The starting design is an antibody Fv set against a ketosteroid isomerase family protein from Alkalicoccobacillus gibsonii.

Target sequence: MSNSELGITFIYPNNCGNSPKTVKLKELYQSLIAGNLDLLIESVDDEVLWTLIGDSQIKGKQNLIDKVESYSLEQIDSLVIKSIITHGKLGSVSGKFTLKEDTRDVHFSTTFLFSSVSSKSKIIEIDTYIIRGSV

Starting design: VH: QVQLQQPGTELVNPGASLKMSCKTSGYSFLYRWIHWVKQTPGQGLEWIGAIVMYNGETSYSQKFKGKATLTTDTSSSTAYMQLSSLTSEDSAVYYCARPHFGPRHYWGQGTSVTVSS VL: QIVLTQSPSSLAVSVGEKVTLSCKSSQSRVDWLFGKNYLAWYQQKSGRSPKLLLHWVSTRDSGVPDRFTGSGSGTDFTLTISSVKAEDLAVYYCQQADPYLSTFGGGTKLEIK

A model of the two together, with the target as the first chain:
Amino acid sequence: MSNSELGITFIYPNNCGNSPKTVKLKELYQSLIAGNLDLLIESVDDEVLWTLIGDSQIKGKQNLIDKVESYSLEQIDSLVIKSIITHGKLGSVSGKFTLKEDTRDVHFSTTFLFSSVSSKSKIIEIDTYIIRGSV
Amino acid sequence: QVQLQQPGTELVNPGASLKMSCKTSGYSFLYRWIHWVKQTPGQGLEWIGAIVMYNGETSYSQKFKGKATLTTDTSSSTAYMQLSSLTSEDSAVYYCARPHFGPRHYWGQGTSVTVSS
Amino acid sequence: QIVLTQSPSSLAVSVGEKVTLSCKSSQSRVDWLFGKNYLAWYQQKSGRSPKLLLHWVSTRDSGVPDRFTGSGSGTDFTLTISSVKAEDLAVYYCQQADPYLSTFGGGTKLEIK
Repeated sequence: MSNSELGITFIYPNNCGNSPKTVKLKELYQSLIAGNLDLLIESVDDEVLWTLIGDSQIKGKQNLIDKVESYSLEQIDSLVIKSIITHGKLGSVSGKFTLKEDTRDVHFSTTFLFSSVSSKSKIIEIDTYIIRGSV
Repeated sequence: QVQLQQPGTELVNPGASLKMSCKTSGYSFLYRWIHWVKQTPGQGLEWIGAIVMYNGETSYSQKFKGKATLTTDTSSSTAYMQLSSLTSEDSAVYYCARPHFGPRHYWGQGTSVTVSS
Repeated sequence: QIVLTQSPSSLAVSVGEKVTLSCKSSQSRVDWLFGKNYLAWYQQKSGRSPKLLLHWVSTRDSGVPDRFTGSGSGTDFTLTISSVKAEDLAVYYCQQADPYLSTFGGGTKLEIK
């Protein structure tokens, strides 16, 4: 268990492995909850497609940045990563978070499609699923 | 220190155009929207529109389409608003701002525009 | 097209009194990820730029005194000043915003007797 510079509790399991994409996804979540978008901006393709499943579809890097900024992720009190799984061009992150002013858990699963298997590849598709509430 | 720097006062003739600046510093606004807001003396805040520094993408209030034109100069980190065909009804304070998105909100000091009659 | 309606349009109170200001939205704006309302409150003193007081309904901006509290959900929101001070003389605005779009209420003018 660790605390971020913003007082956010970040918990990450030891058993996710060390592939380049796994490390990148872990670092991406750490930077986002710290309010730092630099890695996200560097990691996504200009024509990235972000689907908020059951809600909307965000097309393009600028629109993705706008949507992420509108969330003000500094409101997260804790983020628990349950798993990170990567294979070829695919990545998946699942876990849960809570907000500082709300004790309900928000459970999420996000899939990432990378442009190639290379460590320099860009994220070209993101699908995010969320469910609010206790188990 | 984050700043949105605006000129303090502009005096202009009716019928003219005016281009006012909003110079950003101390924070990267490259991928962020800069908003423009009008406030006539004794009245509330009216949203004019917004522009992205990076690519010049704009969003306008319907009321201000044809009146206001937003542009940027990325190399100088400056956003601009041009008001056309000025009348006394355009006399107001004009703010540039990055309004509410959590803790990273900023407002310029405003430009007071007086259209002489 | 979202409309924010504030009430009252003005009021005058004595120092130490409790004040409650209303903001009603024609349409609820709720963040998909967190389920929170996009609603902010600004204070504007004469001759000065608007100053953010609260965002996400109830979260105080840095340096804002705890006598300012926000509440509400859906379309009905309130700003409460628990014990008014002379320095609270201002116009108060509510706002809903997206990155590329902003809507302001008409404002409530608070005067000190």

All structures and binding outcomes here come from computation, and none has been measured. Binder residues are marked HC (heavy chain) or LC (light chain), and unmarked residues belong to the target. Numbering runs sequentially along each chain.

The heavy chain sits against a helical face. HC Y31 lies on I41 and I65 and hydrogen-bonds through its backbone to Q62, while HC W33 hydrogen-bonds to D66. HC R32 and HC R98 form salt bridges with E69, and HC R104 forms one with E74. From CDR-L1, LC W32, LC L33 and LC F34 cover a hydrophobic patch that includes L52, Y71, F97, L99 and I130. This design is the first lead.

## Variant 1: HC H105→F

HC H105→F is computed to be favorable, and the variant becomes the current lead. Neither side chain keeps in touch with the target from this CDR-H3 position, but the pose shifts. HC Y27 reaches N36, HC Y31 reaches K61 and HC H100 reaches G35, while LC W32 gives up T128 and R132. The benefit is probably indirect, perhaps from the more hydrophobic ring settling the loop differently.

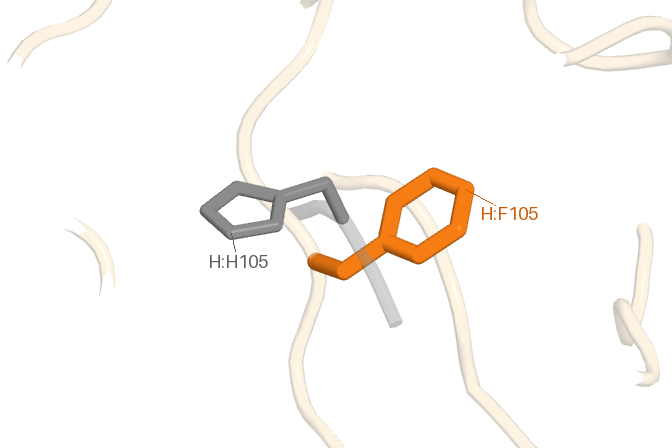
HC H105→F, with no target residue near enough to draw; close-ups show the old side chain in gray, the new in orange and target residues in blue. The close-ups each come from a single predicted structure, whose polar contacts are dashed; the discussion ignores those that don't recur across predictions.

## Variant 2: LC D31→L and LC P99→A

With LC D31→L and LC P99→A, the modelled interaction gets much weaker, so the lead stays. LC D31 rests against Y71, a contact the leucine does not keep, and nearby LC W32 loses L52. In CDR-L3, alanine still meets D66 as proline does. The losses suggest a disturbed CDR-L1, though the two changes cannot be separated.

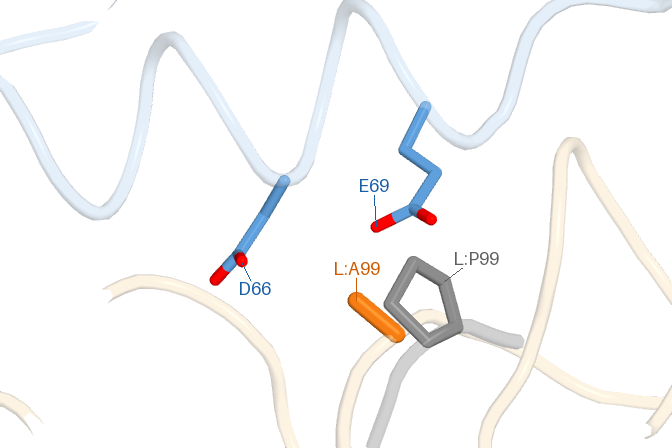
LC P99→A beside target D66 and E69.

## Variant 3: LC P99→V and LC Y100→K

The pairing of LC P99→V with LC Y100→K outperforms the current lead in silico, and both changes carry forward. Valine keeps the proline's contact with D66 and adds E69. LC K100, like the tyrosine before it, has no lasting partner, although its positive charge may suit this acidic stretch. Elsewhere HC Y54 gains Q62 and LC K36 gains S72, while the new contacts with N36 and G35 from variant 1 lapse. The credit belongs to the pair.

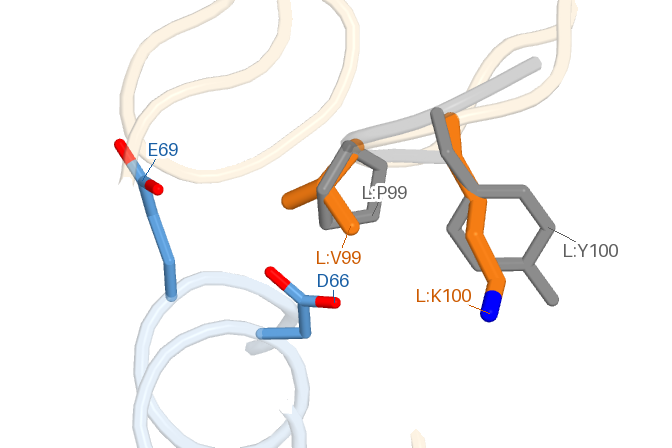
LC P99→V and LC Y100→K with target D66 and E69.

## Variant 4: HC W33→I

HC W33→I is expected to hurt badly and is dropped. The CDR-H1 tryptophan both lies against D66 and hydrogen-bonds to it, whereas isoleucine only grazes it. LC W32 also loses W50 and its bond to the K67 backbone. The likely cause is that isoleucine offers neither the indole's broad face nor an NH for the carboxylate.

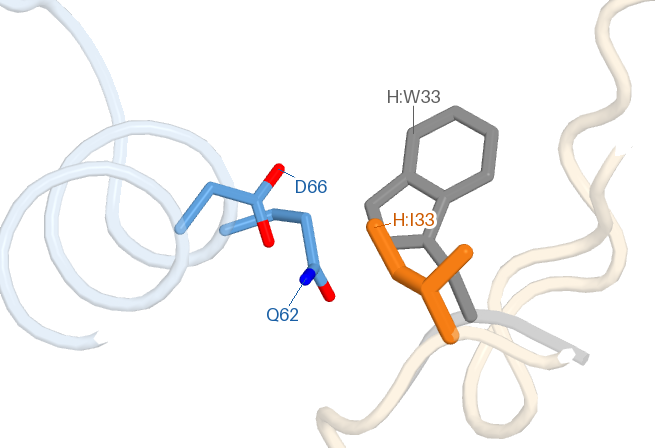
HC W33→I near target Q62 and D66.

## Variant 5: LC K100→G and LC S102→A

For LC K100→G with LC S102→A, the predicted effect is negative, and the lead is unchanged. Neither CDR-L3 position holds the target before or after. Even so, HC W33 no longer lies against D66, and LC W32 leaves W50. A more flexible loop or the missing positive charge could be responsible, but direct contacts do not explain the result.

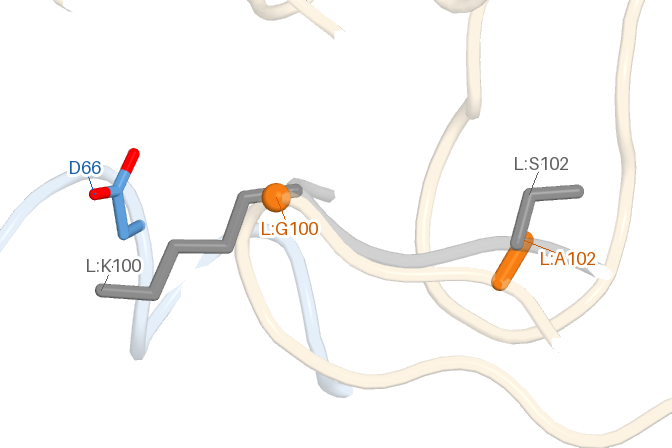
LC K100→G and LC S102→A with target D66.

## Variant 6: HC Y31→W and HC H100→Y

Combining HC Y31→W and HC H100→Y leaves the modelled interaction about level, and neither is adopted. Tryptophan keeps the tyrosine's contacts with I41, K61 and Q62, including the backbone hydrogen bond, and adds I65. HC position 100 remains at the fringe, brushing G35 and E69 with either ring. The helical face appears to have room for the larger aromatic, with no net gain for this pair.

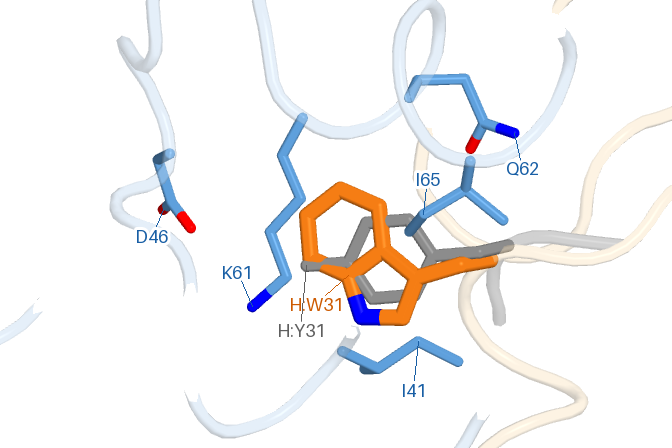
HC Y31→W among target I41, K61, Q62 and I65.

## Variant 7: HC G102→T

HC G102→T is computed to be roughly neutral, so glycine stays. The glycine's backbone hydrogen bond with the backbone of E69 gives way to glancing contact with E69 and S70. LC W56 gains a bond to S72, while LC W32 trades W50 and K67 for D55. These gains and losses may simply offset each other.

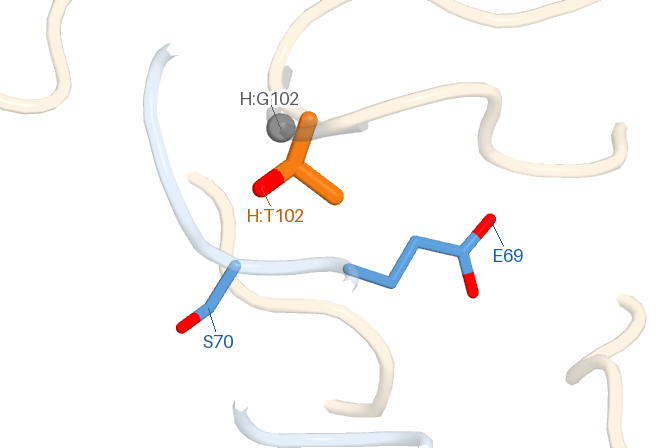
HC G102→T next to target E69 and S70.

## Variant 8: HC Y54→N and HC R104→L

Together, HC Y54→N and HC R104→L are expected to help, making this the current lead. In CDR-H2, tyrosine only leans on Q62, while asparagine hydrogen-bonds to it, a natural pairing of two amides. Leucine gives up the arginine's salt bridge with E74 and finds no regular partner, and HC G102 loses its bond with E69. The salt bridge is thus dispensable in this combination, although neither change can be credited alone.

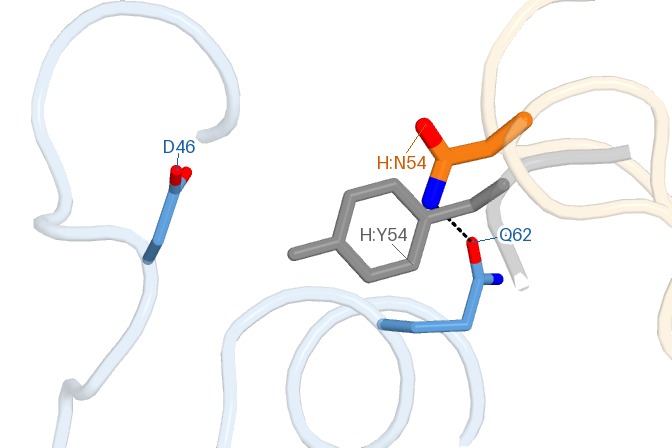
HC Y54→N with target D46 and Q62.

## Variant 9: HC R32→H

HC R32→H underperforms in silico and is not kept. In the current lead this arginine lies along L37; histidine hydrogen-bonds to E69 instead. HC F101 loses Y71, and LC W32 loses its bond to K67. The new hydrogen bond seems a poor trade for a long, positively charged side chain that can cover a leucine amid acidic neighbors.

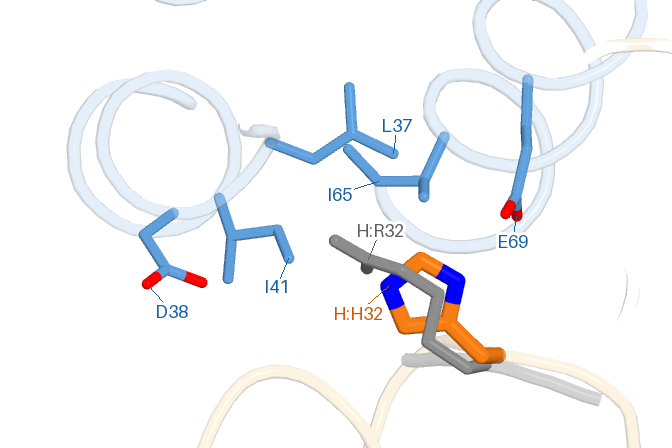
HC R32→H among target L37, D38, I41, I65 and E69.

## Variant 10: HC F101→L and LC K100→W

The predicted effect of HC F101→L with LC K100→W is strongly negative, and the lead holds. The CDR-H3 phenylalanine spans G35, L37, E69, Y71 and L73, of which leucine retains only G35 and L73. LC K100 has a faint contact with D66 that tryptophan lacks, and the bond from HC N54 to Q62 also goes. An underfilled site at HC 101 is a plausible cause, but the loss of the lysine may contribute.

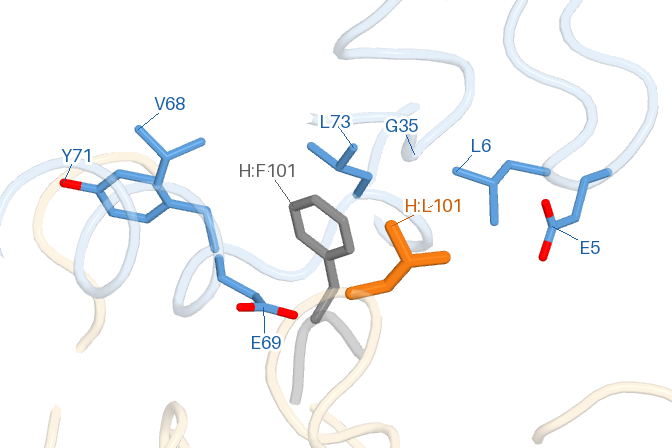
HC F101→L with target G35, V68, E69, Y71 and L73.

## Variant 11: HC Y31→R

HC Y31→R is computed to be highly unfavorable and is set aside. Arginine keeps I41 but loses K61 and Q62, along with the backbone hydrogen bond. The pose shifts, separating HC N54 from Q62 and HC F101 from Y71. A flexible cation beside K61 is probably a poor substitute for the ring, and this single change shows how much the modelled pose depends on the position.

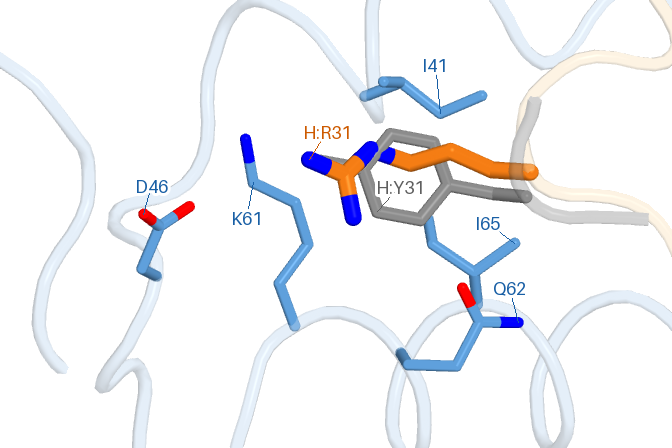
HC Y31→R near target I41, K61, Q62 and I65.

## Variant 12: HC Y31→D and LC D31→F

After HC Y31→D and LC D31→F, the modelled interaction is far weaker, and both are discarded. The model cannot place this variant reliably, so its contacts are unknown. The changes replace both the ring against I41, K61 and Q62 and the small acid beside Y71. A short carboxylate should suit I41 poorly, but either change could be the cause.

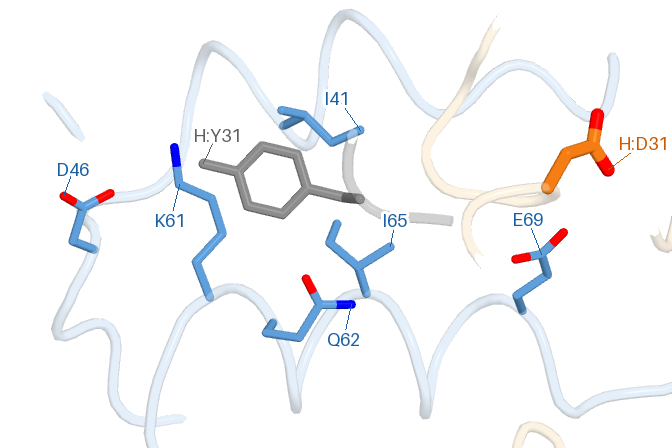
HC Y31→D, with the variant laid onto the earlier design's pose, near target I41, K61, Q62 and I65.

## Variant 13: HC Y31→N and HC F101→W

HC Y31→N plus HC F101→W is expected to hurt, leaving the lead in place. Asparagine keeps I41 and the backbone bond to Q62 and adds another bond to Q62, but loses K61. Tryptophan bonds to the G35 backbone and gains V68 at the expense of Y71. HC N54 loses its bond to Q62, which HC N55 now engages. The extra hydrogen bonds apparently do not make up for the altered fit.

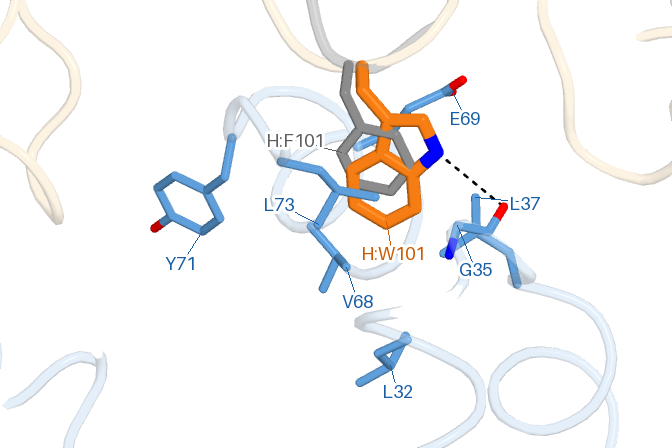
HC F101→W with target G35, L37, V68, E69, Y71 and L73.

## Variant 14: HC Y31→F and LC K100→G

With HC Y31→F and LC K100→G, the design underperforms the current lead in silico by a wide margin and is dropped. Phenylalanine keeps all the tyrosine's contacts and adds I65, while glycine loses the lysine's slight touch on D66. The bonds from HC N54 to Q62 and from LC W32 to K67 disappear.

The contacts at the changed sites hardly explain so large a fall. LC K100→G also appears in variant 5, which casts suspicion on it, but the tyrosine hydroxyl may matter too.

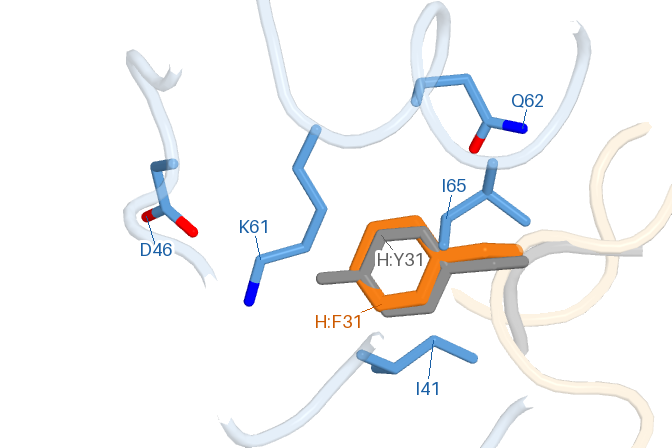
HC Y31→F among target I41, K61, Q62 and I65.

## Variant 15: HC N54→D and HC G102→A

The modelled interaction gets weaker with HC N54→D and HC G102→A, so neither carries forward. Aspartate loses the asparagine's hydrogen bond and only skims Q62. Alanine restores the backbone bond with E69, yet LC F34 and LC K36 both lose S72. Since threonine is tolerated at HC 102, the aspartate is the likelier cause: it has no side-chain donor and brings negative charge toward D46.

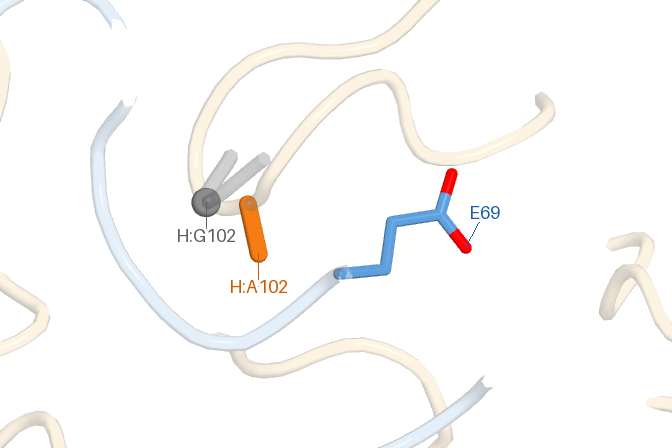
HC G102→A beside target E69.

## Variant 16: HC F101→V and LC D31→N

HC F101→V with LC D31→N has a negative predicted effect and is not adopted. Valine loses the phenylalanine's whole set of contacts and sits loosely by S72, E74 and Q75. Asparagine keeps the aspartate's contact with Y71 and adds a bond to the S70 backbone, while LC W32 comes away from W50 and K67. Valine is probably too short for the site, though its share of the loss is not isolated.

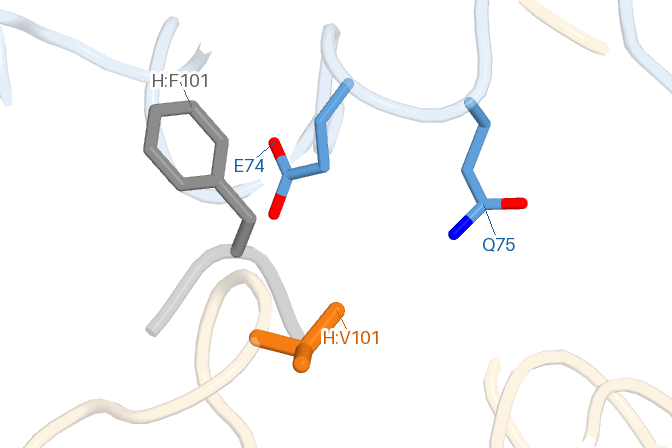
HC F101→V, with the old binder laid onto the new pose, near target E74 and Q75.

## The final design and what the target wants

The best design overall is variant 8, carrying HC Y54→N, HC R104→L, HC H105→F, LC P99→V and LC Y100→K. It far outperforms the start in silico, and its interface is predicted with confidence.

Final design: VH: QVQLQQPGTELVNPGASLKMSCKTSGYSFLYRWIHWVKQTPGQGLEWIGAIVMNNGETSYSQKFKGKATLTTDTSSSTAYMQLSSLTSEDSAVYYCARPHFGPLFYWGQGTSVTVSS VL: QIVLTQSPSSLAVSVGEKVTLSCKSSQSRVDWLFGKNYLAWYQQKSGRSPKLLLHWVSTRDSGVPDRFTGSGSGTDFTLTISSVKAEDLAVYYCQQADVKLSTFGGGTKLEIK

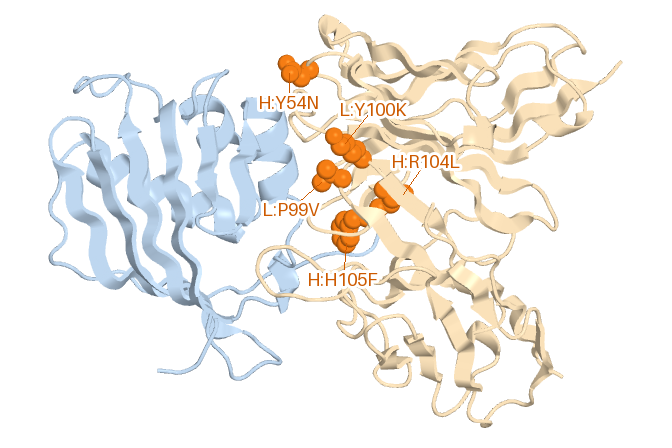
The whole final complex, with the target in pale blue, the binder in pale orange and side chains that differ from the start as orange spheres.

On the helical face, the predictions favor tyrosine at HC 31 against I41, K61 and Q62, arginine at HC 32 along L37, and tryptophan at HC 33 bonded to D66. Single changes support all three. At HC 31, tryptophan appears tolerated, while variants with charged residues, asparagine or even phenylalanine fare worse, so a large ring bearing a polar group is the best guess.

Paired changes give weaker evidence for phenylalanine at HC 101 between L37, Y71 and L73, a neutral amide at HC 54 facing Q62, and valine and lysine at LC 99 and LC 100 near D66 and E69. Every variant replacing LC D31 also falls behind, always alongside another change. Phenylalanine at HC 105 is expected to help without touching the target.

LC W32, LC L33 and LC F34 are never varied, but their hydrophobic side chains cover the patch around Y71, from W50 and I130 to F97 and L99, and look worth preserving. The predictions argue against smaller aliphatic residues at HC 33 or HC 101, charge at HC 31, and removing the lysine at LC 100. They also caution against trading a close fit for an extra hydrogen bond.